User: The target is a bacterial archease domain-containing protein.

Target sequence: MKRYTEFEHTADIGVDIYGRTRAELFQNAGYALFNSMINVVAITPIVVRTVKINSEDSELLLMNWLRELLYLFSIHQEVYAEFTIDTLRADALEATIKGEPLDLEKHQFHTEIKAITYHQFSVTHKHGRWKARVIFDV

Starting nanobody, numbered sequentially rather than by an antibody scheme: QVQLQESGGGLVQPGGSLRLSCAASGSTFSSLIMGWYRQAPGKQRELVAAIFPRGRTGYADSVKGRFTISRDNAKNTVYLQMNSLKPEDTAVYYCTAKYFGSLGTYWGQGTQVTVSS

Predicted structure:
Amino acid sequence: MKRYTEFEHTADIGVDIYGRTRAELFQNAGYALFNSMINVVAITPIVVRTVKINSEDSELLLMNWLRELLYLFSIHQEVYAEFTIDTLRADALEATIKGEPLDLEKHQFHTEIKAITYHQFSVTHKHGRWKARVIFDV
Amino acid sequence: QVQLQESGGGLVQPGGSLRLSCAASGSTFSSLIMGWYRQAPGKQRELVAAIFPRGRTGYADSVKGRFTISRDNAKNTVYLQMNSLKPEDTAVYYCTAKYFGSLGTYWGQGTQVTVSS
Repeated sequence: MKRYTEFEHTADIGVDIYGRTRAELFQNAGYALFNSMINVVAITPIVVRTVKINSEDSELLLMNWLRELLYLFSIHQEVYAEFTIDTLRADALEATIKGEPLDLEKHQFHTEIKAITYHQFSVTHKHGRWKARVIFDV
Repeated sequence: QVQLQESGGGLVQPGGSLRLSCAASGSTFSSLIMGWYRQAPGKQRELVAAIFPRGRTGYADSVKGRFTISRDNAKNTVYLQMNSLKPEDTAVYYCTAKYFGSLGTYWGQGTQVTVSS
């Protein structure tokens, strides 16, 4: 089962993200974010960070997760390859992420992502499967 | 081919400031990811700061709050403003440039920064 697929959306990057569970959806969303910017296979996961997110709106928890990941990339100059949801509630999560310091020699960038947008953002659960649609502003 | 020339290195006292410059030629400068690496004697090269074409910046934890990377696309120049310098900032500083999707990174010759009484 694919973690995510790209879809055509003007100049931005659109992704459809899949999961058999809600936790797997969030893990695959983190992967989709970083693999859209960098070839995640090139990242050696030697730095470990824990992440805690609380969201006032449970429908925006995935959005807040992706925004936090993009923020951590910016503030620590680190790239991440592994995303593990340790606990997940309707409006909160705790996660462990693994990656390494950015190295422009090692990490080949595909594009720069400026933001995670609300445009067409959705999270659905139908027929035992989770799907999210997200557009990355590039 | 991108060619890079650093300037602004030198000897400075602890707590002092220095501004490094790197002039780029032979390319569309505004599309380059620009970076500064440093290498101290006996240590591995480390990425100190990076600035992306759309203005996103990143810093190594050891320099965050003290160093600022910026770019002037009209002058094809990237800068590293280094404030509150410490002896451990002593290193050769290298300017780098890279296109998105490129396999290779362009390197300058390096400029020495020495922080000492």

Reply: All structures and binding outcomes here are computed predictions, not measurements.

User: What does Y59R do in the first round?

Reply: It is predicted to boost binding and becomes the current lead. Either residue at this CDR2 position hydrogen-bonds through its backbone to target Gln77, so the benefit may be indirect. Binder Ala50 gains a bond to Gln77 too, and binder Phe52 and Arg56 reach target Phe73 and Lys114 respectively, although binder Lys64 loses its bond to target Ile75.

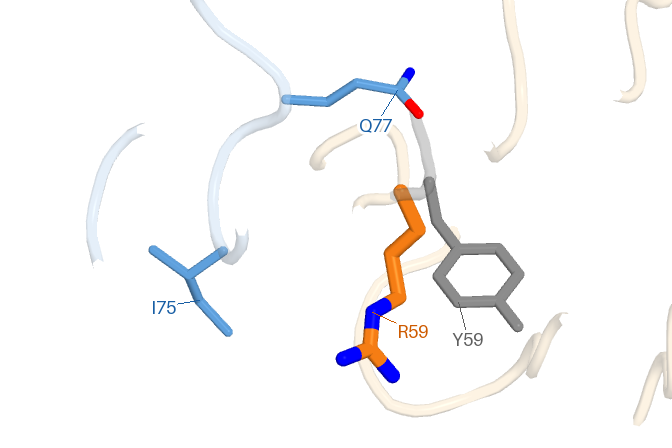
Y59R near target Ile75 and Gln77, with the old side chain gray, the new one orange and target residues blue. The close-ups each come from a single predicted structure, whose polar contacts are dashed; a bond that most other predictions lack is treated as absent in the text.

User: What about G58P?

Reply: Predicted binding is essentially unchanged, so the glycine stays. Proline fills space against target Phe73, Ser74, Gln77 and Leu102, and binder Arg59 gains a backbone bond to Ser74. However, binder Ala50 and Arg59 both lose their bonds to target Gln77, which may cancel the gain.

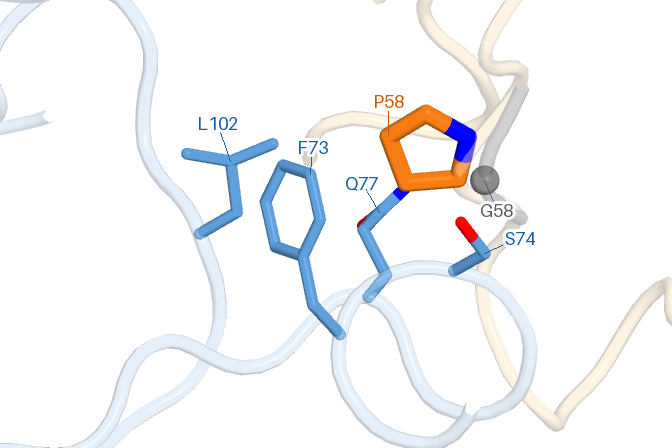
G58P with target Phe73, Ser74, Gln77 and Leu102.

User: How does G35I fare?

Reply: It underperforms badly in silico. Gly35 in CDR1 only grazes target Leu104, and with isoleucine no reliable complex emerges. There may be too little room for a branched side chain.

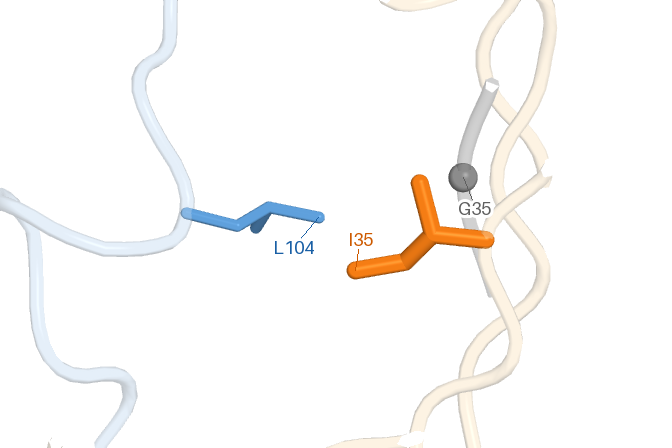
G35I beside target Leu104.

User: And T105R, in CDR3?

Reply: Predicted binding is far weaker. Binder Thr105 rests against target Glu105 and hydrogen-bonds to it. Arginine might seem a natural partner for that acid, but the variant cannot be placed with confidence, suggesting that its bulk outweighs any attraction.

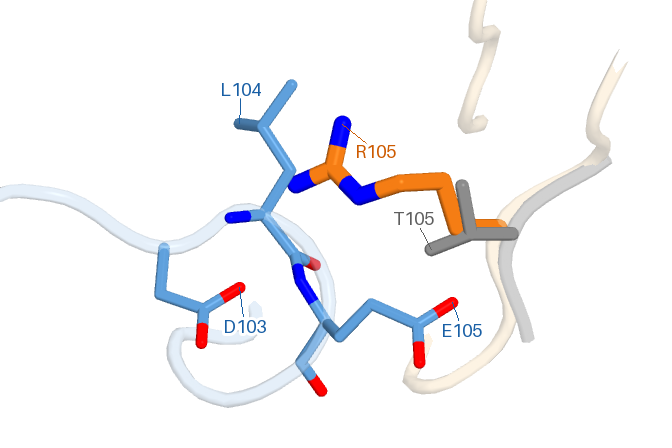
T105R overlaid on the lead's pose, with target Asp103, Leu104 and Glu105.

User: What happens with R54G+S102A+T105A?

Reply: The combination outperforms the current lead in silico and replaces it. Binder Gly54 keeps the backbone bond to target Glu112 while removing a positive charge near target Lys114. Binder Ala102, like the serine, only brushes target Gln108. Binder Ala105 nestles against target Leu104 and bonds to Glu105 through its own backbone. This round cannot tell which substitution is responsible.

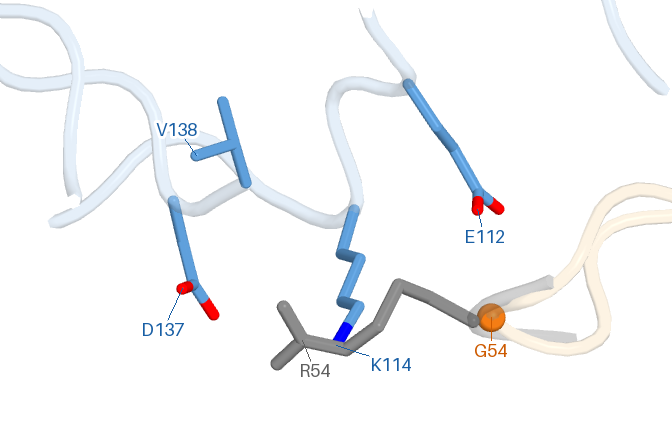
R54G with target Glu112, Lys114, Asp137 and Val138.

User: How about I33L+G54E+R56D?

Reply: This set is predicted to diminish binding sharply, leaving no dependable pose. In the current lead, binder Ile33 lies against target Leu104 and Phe109, while binder Arg56 spans target Leu70, Phe73 and Ser74 and bonds to Ser74 and the Lys114 backbone. Two new acids near target Glu112 could be repelled, though the reshaped side chain at binder position 33 may also matter.

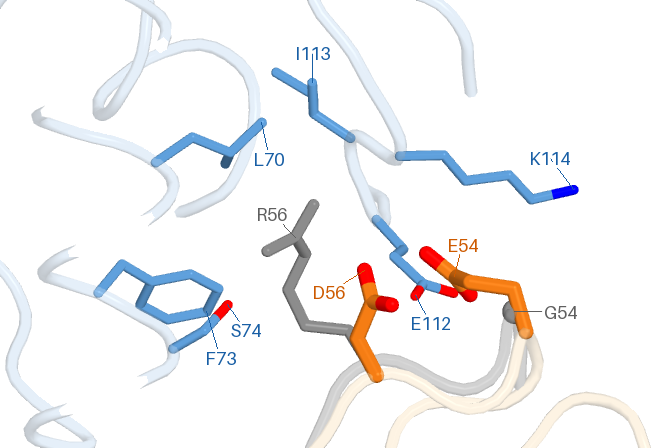
R56D and G54E overlaid on the lead's pose, with target Phe73, Ser74, Glu112 and Lys114.

User: What does G54R do alone?

Reply: It makes little difference in silico, and Gly54 is retained. Arginine keeps the backbone bond to target Glu112 and adds packing there, perhaps offset by the like charge of target Lys114. This suggests that removing the arginine does not by itself explain the earlier triple's gain.

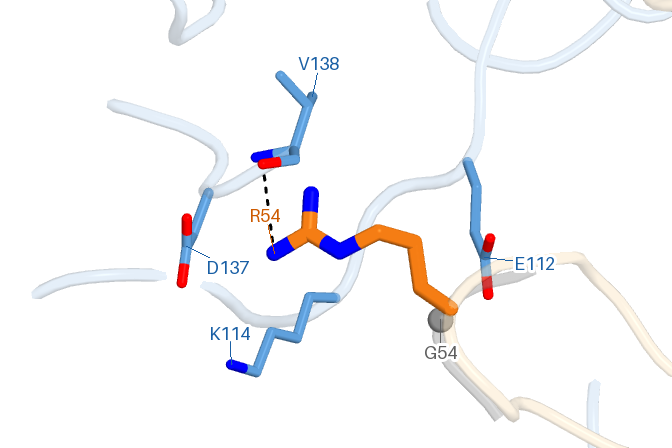
G54R with target Glu112, Lys114, Asp137 and Val138.

User: And R59Y?

Reply: Modelled binding is much weaker, with no trustworthy complex. Binder Arg59 bonds to target Gln77 through its backbone, as tyrosine does in the starting design, so the contacts do not explain the drop.

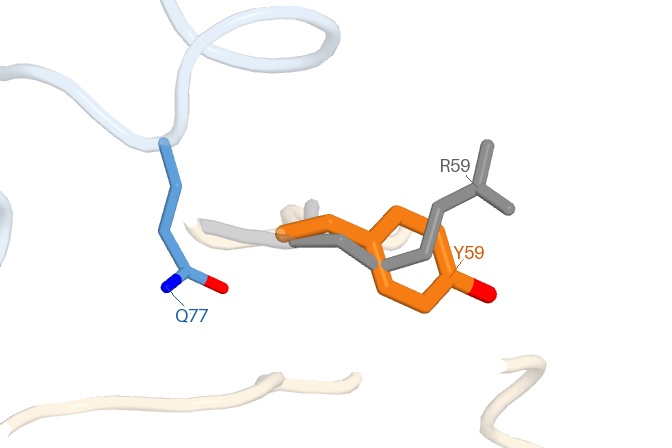
R59Y overlaid on the lead's pose, with target Gln77.

User: What comes of G35L+G54A+G101S?

Reply: It underperforms heavily in silico, and its placement is uncertain. Three binder glycines acquire side chains: Gly35 beside target Leu104, Gly54 bonded to target Glu112, and Gly101, whose backbone bonds to target Gln108 and Phe109. Crowding at position 35 would echo G35I, but either other substitution could distort a bonded loop.

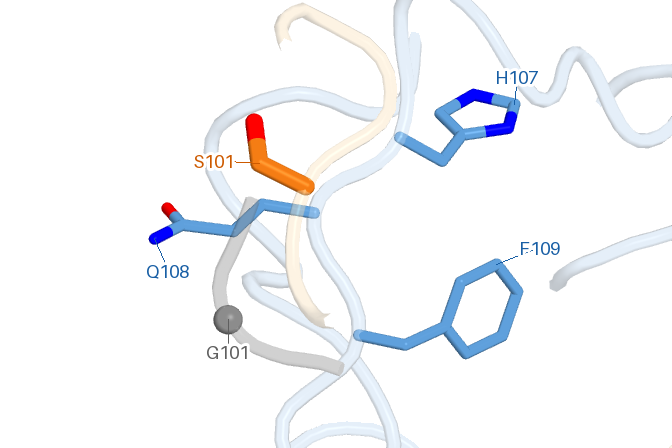
G101S overlaid on the lead's pose, with target His107, Gln108 and Phe109.

User: What about G35H+G55S+F100M?

Reply: Predicted binding is far weaker, with no clear docking arrangement. Binder Phe100 lies across target Phe109, Thr111 and Glu112, and flexible methionine may replace that flat ring poorly. Binder Gly35 and Gly55 hardly contact the target, but enlarging them could crowd the site, so the cause is unresolved.

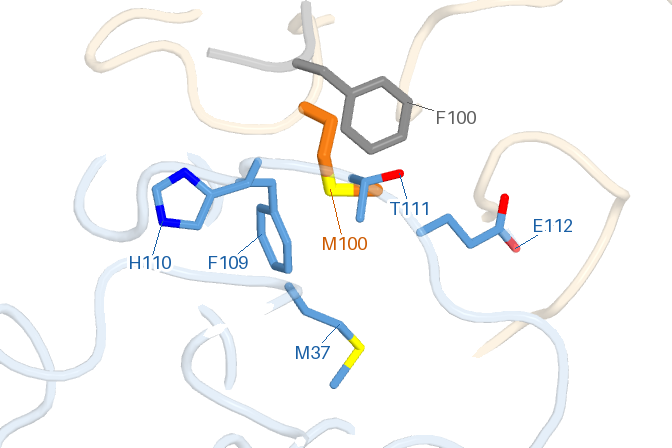
F100M overlaid on the lead's pose, with target Phe109, His110, Thr111 and Glu112.

User: How does F52Y+T96H+L103F do?

Reply: It is predicted to diminish binding greatly, and no reliable pose results. Binder Phe52 sits against target Phe73, Phe109 and Glu112, binder Thr96 skims target Leu104, and binder Leu103 leans on target Gln108. All three replacements are larger, so together they may overfill the interface.

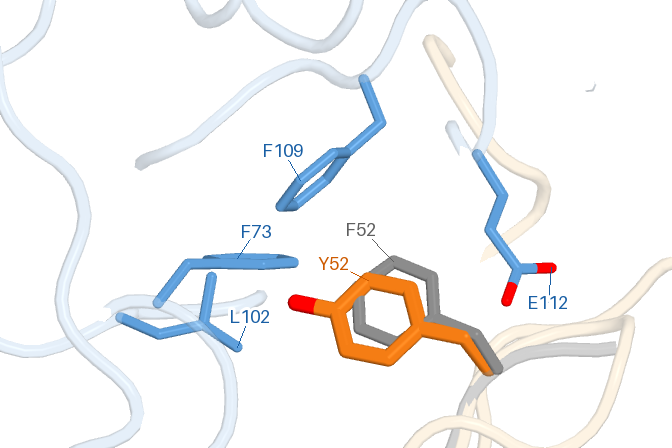
F52Y overlaid on the lead's pose, with target Phe73, Leu102, Phe109 and Glu112.

User: And R56Y?

Reply: Predicted binding is much stronger, making this the current lead. The arginine's contacts with target Leu70 and Lys114 disappear, but tyrosine still covers target Phe73 and Ser74 and hydrogen-bonds to the Phe73 backbone. New backbone bonds also link binder Gly55 and Tyr56 to target Glu112, and binder Thr57 to target Ser74. The more rigid side chain plausibly helps seat this whole stretch of CDR2.

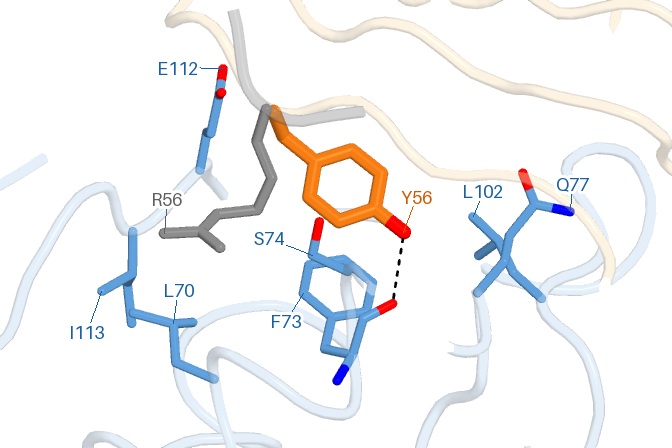
R56Y with target residues including Leu70, Phe73, Ser74 and Glu112.

User: What does I33W+G35F+F52R give?

Reply: It underperforms severely in silico, without a credible complex. Binder Ile33 and Phe52 together cover the hydrophobic patch of target Leu102, Leu104 and Phe109, with binder Gly35 at its edge. Two bulky rings and a charge probably suit that snug, oily site poorly.

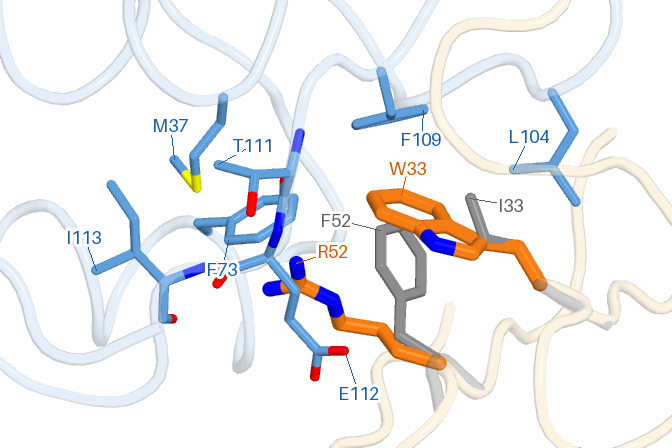
F52R and I33W overlaid on the lead's pose, with target Phe73, Leu104, Phe109 and Glu112.

User: What about F100Q?

Reply: It is predicted to diminish binding. Glutamine still touches target Phe109 and adds packing and a hydrogen bond at target His110, but loses the ring's contacts with target Thr111 and Glu112. Broad aromatic coverage seems worth more here than an extra polar bond.

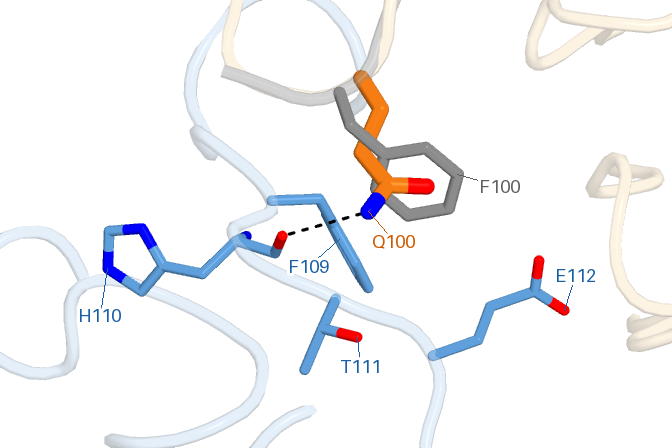
F100Q with target Phe109, His110, Thr111 and Glu112.

User: How does R59Y fare with Tyr56 in the binder?

Reply: It underperforms in silico again, though less drastically. The tyrosine only skirts target Ile75, His76 and Gln77. Its backbone does not make the arginine's bond to Gln77, and binder Thr57 loses its bond to target Ser74. Arginine may therefore help position the neighbouring backbone.

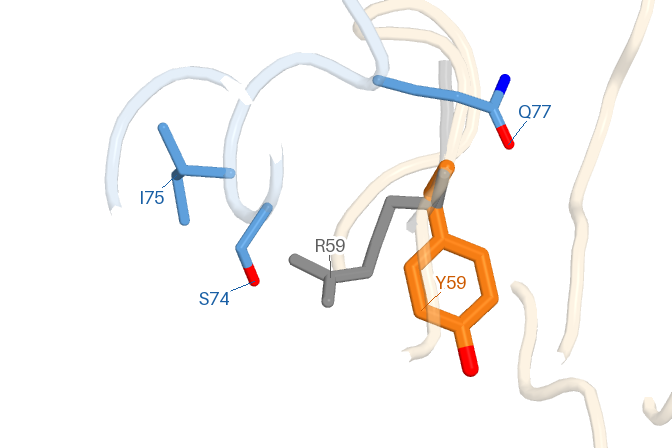
R59Y with target Ser74, Ile75 and Gln77.

User: And I33W+F52A+G101R?

Reply: Computed binding is far weaker, and the pose is uncertain. Binder Ile33, Phe52 and Gly101 all meet target Phe109, the first two by packing and the third by backbone pairing. Tryptophan may be unable to fill the gap alanine leaves, while arginine could disturb the pairing.

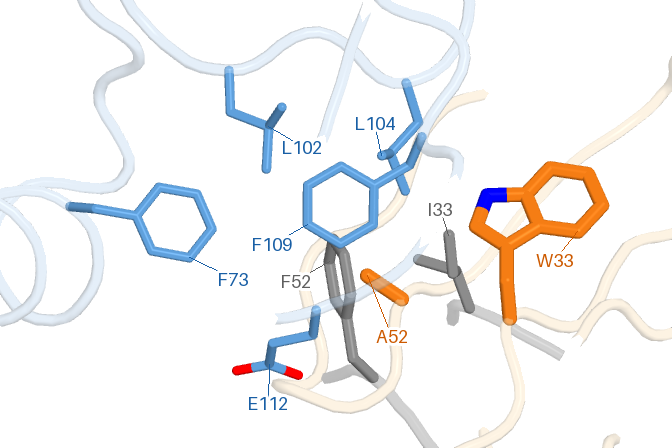
F52A and I33W with target Phe73, Leu102, Leu104, Phe109 and Glu112.

User: What is the effect of K98D?

Reply: It is predicted to diminish binding steeply, with no convincing placement. Binder Lys98 runs along target Leu104 and bonds to the backbones of Leu104 and His107. Aspartate is shorter and cannot donate those bonds to carbonyl oxygens, which likely explains the loss.

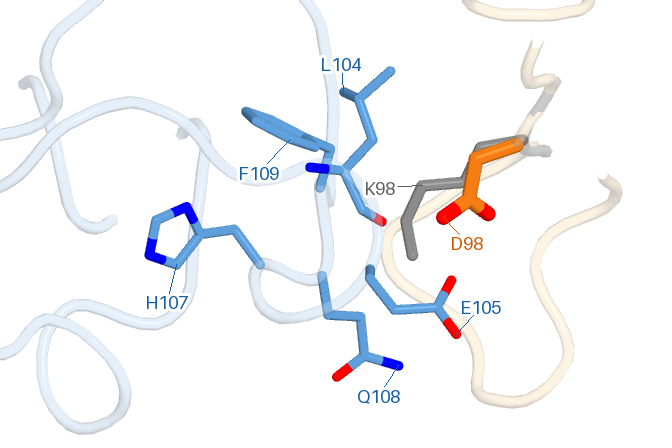
K98D overlaid on the lead's pose, with target Leu104, Glu105 and His107.

User: How about F52I+P53Y+G104I?

Reply: It underperforms by a wide margin in silico and yields no dependable complex. The binder loses its Phe52 ring against target Leu102, Phe109 and Glu112. Binder Pro53 and Gly104 make only glancing contact, but replacing them could reshape their loops. These effects cannot be separated.

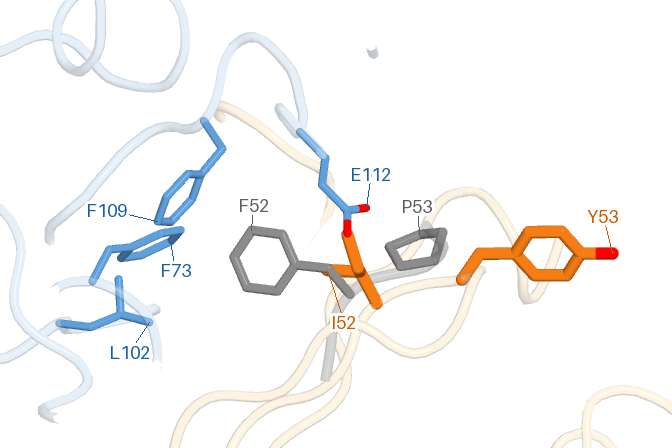
F52I and P53Y overlaid on the lead's pose, with target Phe73, Leu102, Phe109 and Glu112.

User: Which design is best overall?

Reply: The one carrying R54G+R56Y+Y59R+S102A+T105A. Its predicted binding is far stronger than the starting nanobody's, and its interface is modelled with confidence.

Final sequence: QVQLQESGGGLVQPGGSLRLSCAASGSTFSSLIMGWYRQAPGKQRELVAAIFPGGYTGRADSVKGRFTISRDNAKNTVYLQMNSLKPEDTAVYYCTAKYFGALGAYWGQGTQVTVSS

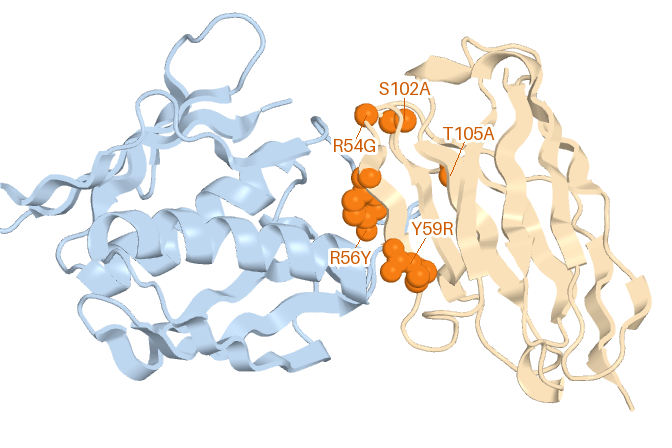
The whole final complex, with the target pale blue, the binder pale orange and side chains that differ from the start as orange spheres.

User: What does this target want from a binder?

Reply: The predictions favor hydrophobic cover for target Leu102, Leu104 and Phe109, supplied by binder Ile33, Leu47, Phe52 and Phe100. Single substitutions in the binder support an aromatic ring at 100, tyrosine at 56 against target Phe73 and Ser74, arginine at 59, and a long hydrogen-bond donor, lysine, at 98.

Backbone bonds surround that core in the model: CDR2 holds target Ser74, Gln77 and Glu112, while binder Gly101 pairs with target Phe109. The nanobody's framework contributes too, with Tyr37, Asp61 and Trp107 engaging target Asp103, Arg49 and Glu105 respectively, though no round varies them.

The predictions also favor small residues at binder positions 35 and 105, while 54 accepts glycine or arginine. They argue against an acid at 98 and, less certainly because those substitutions come in groups, against acids at 54 and 56 or replacing Ile33, Phe52 or Gly101.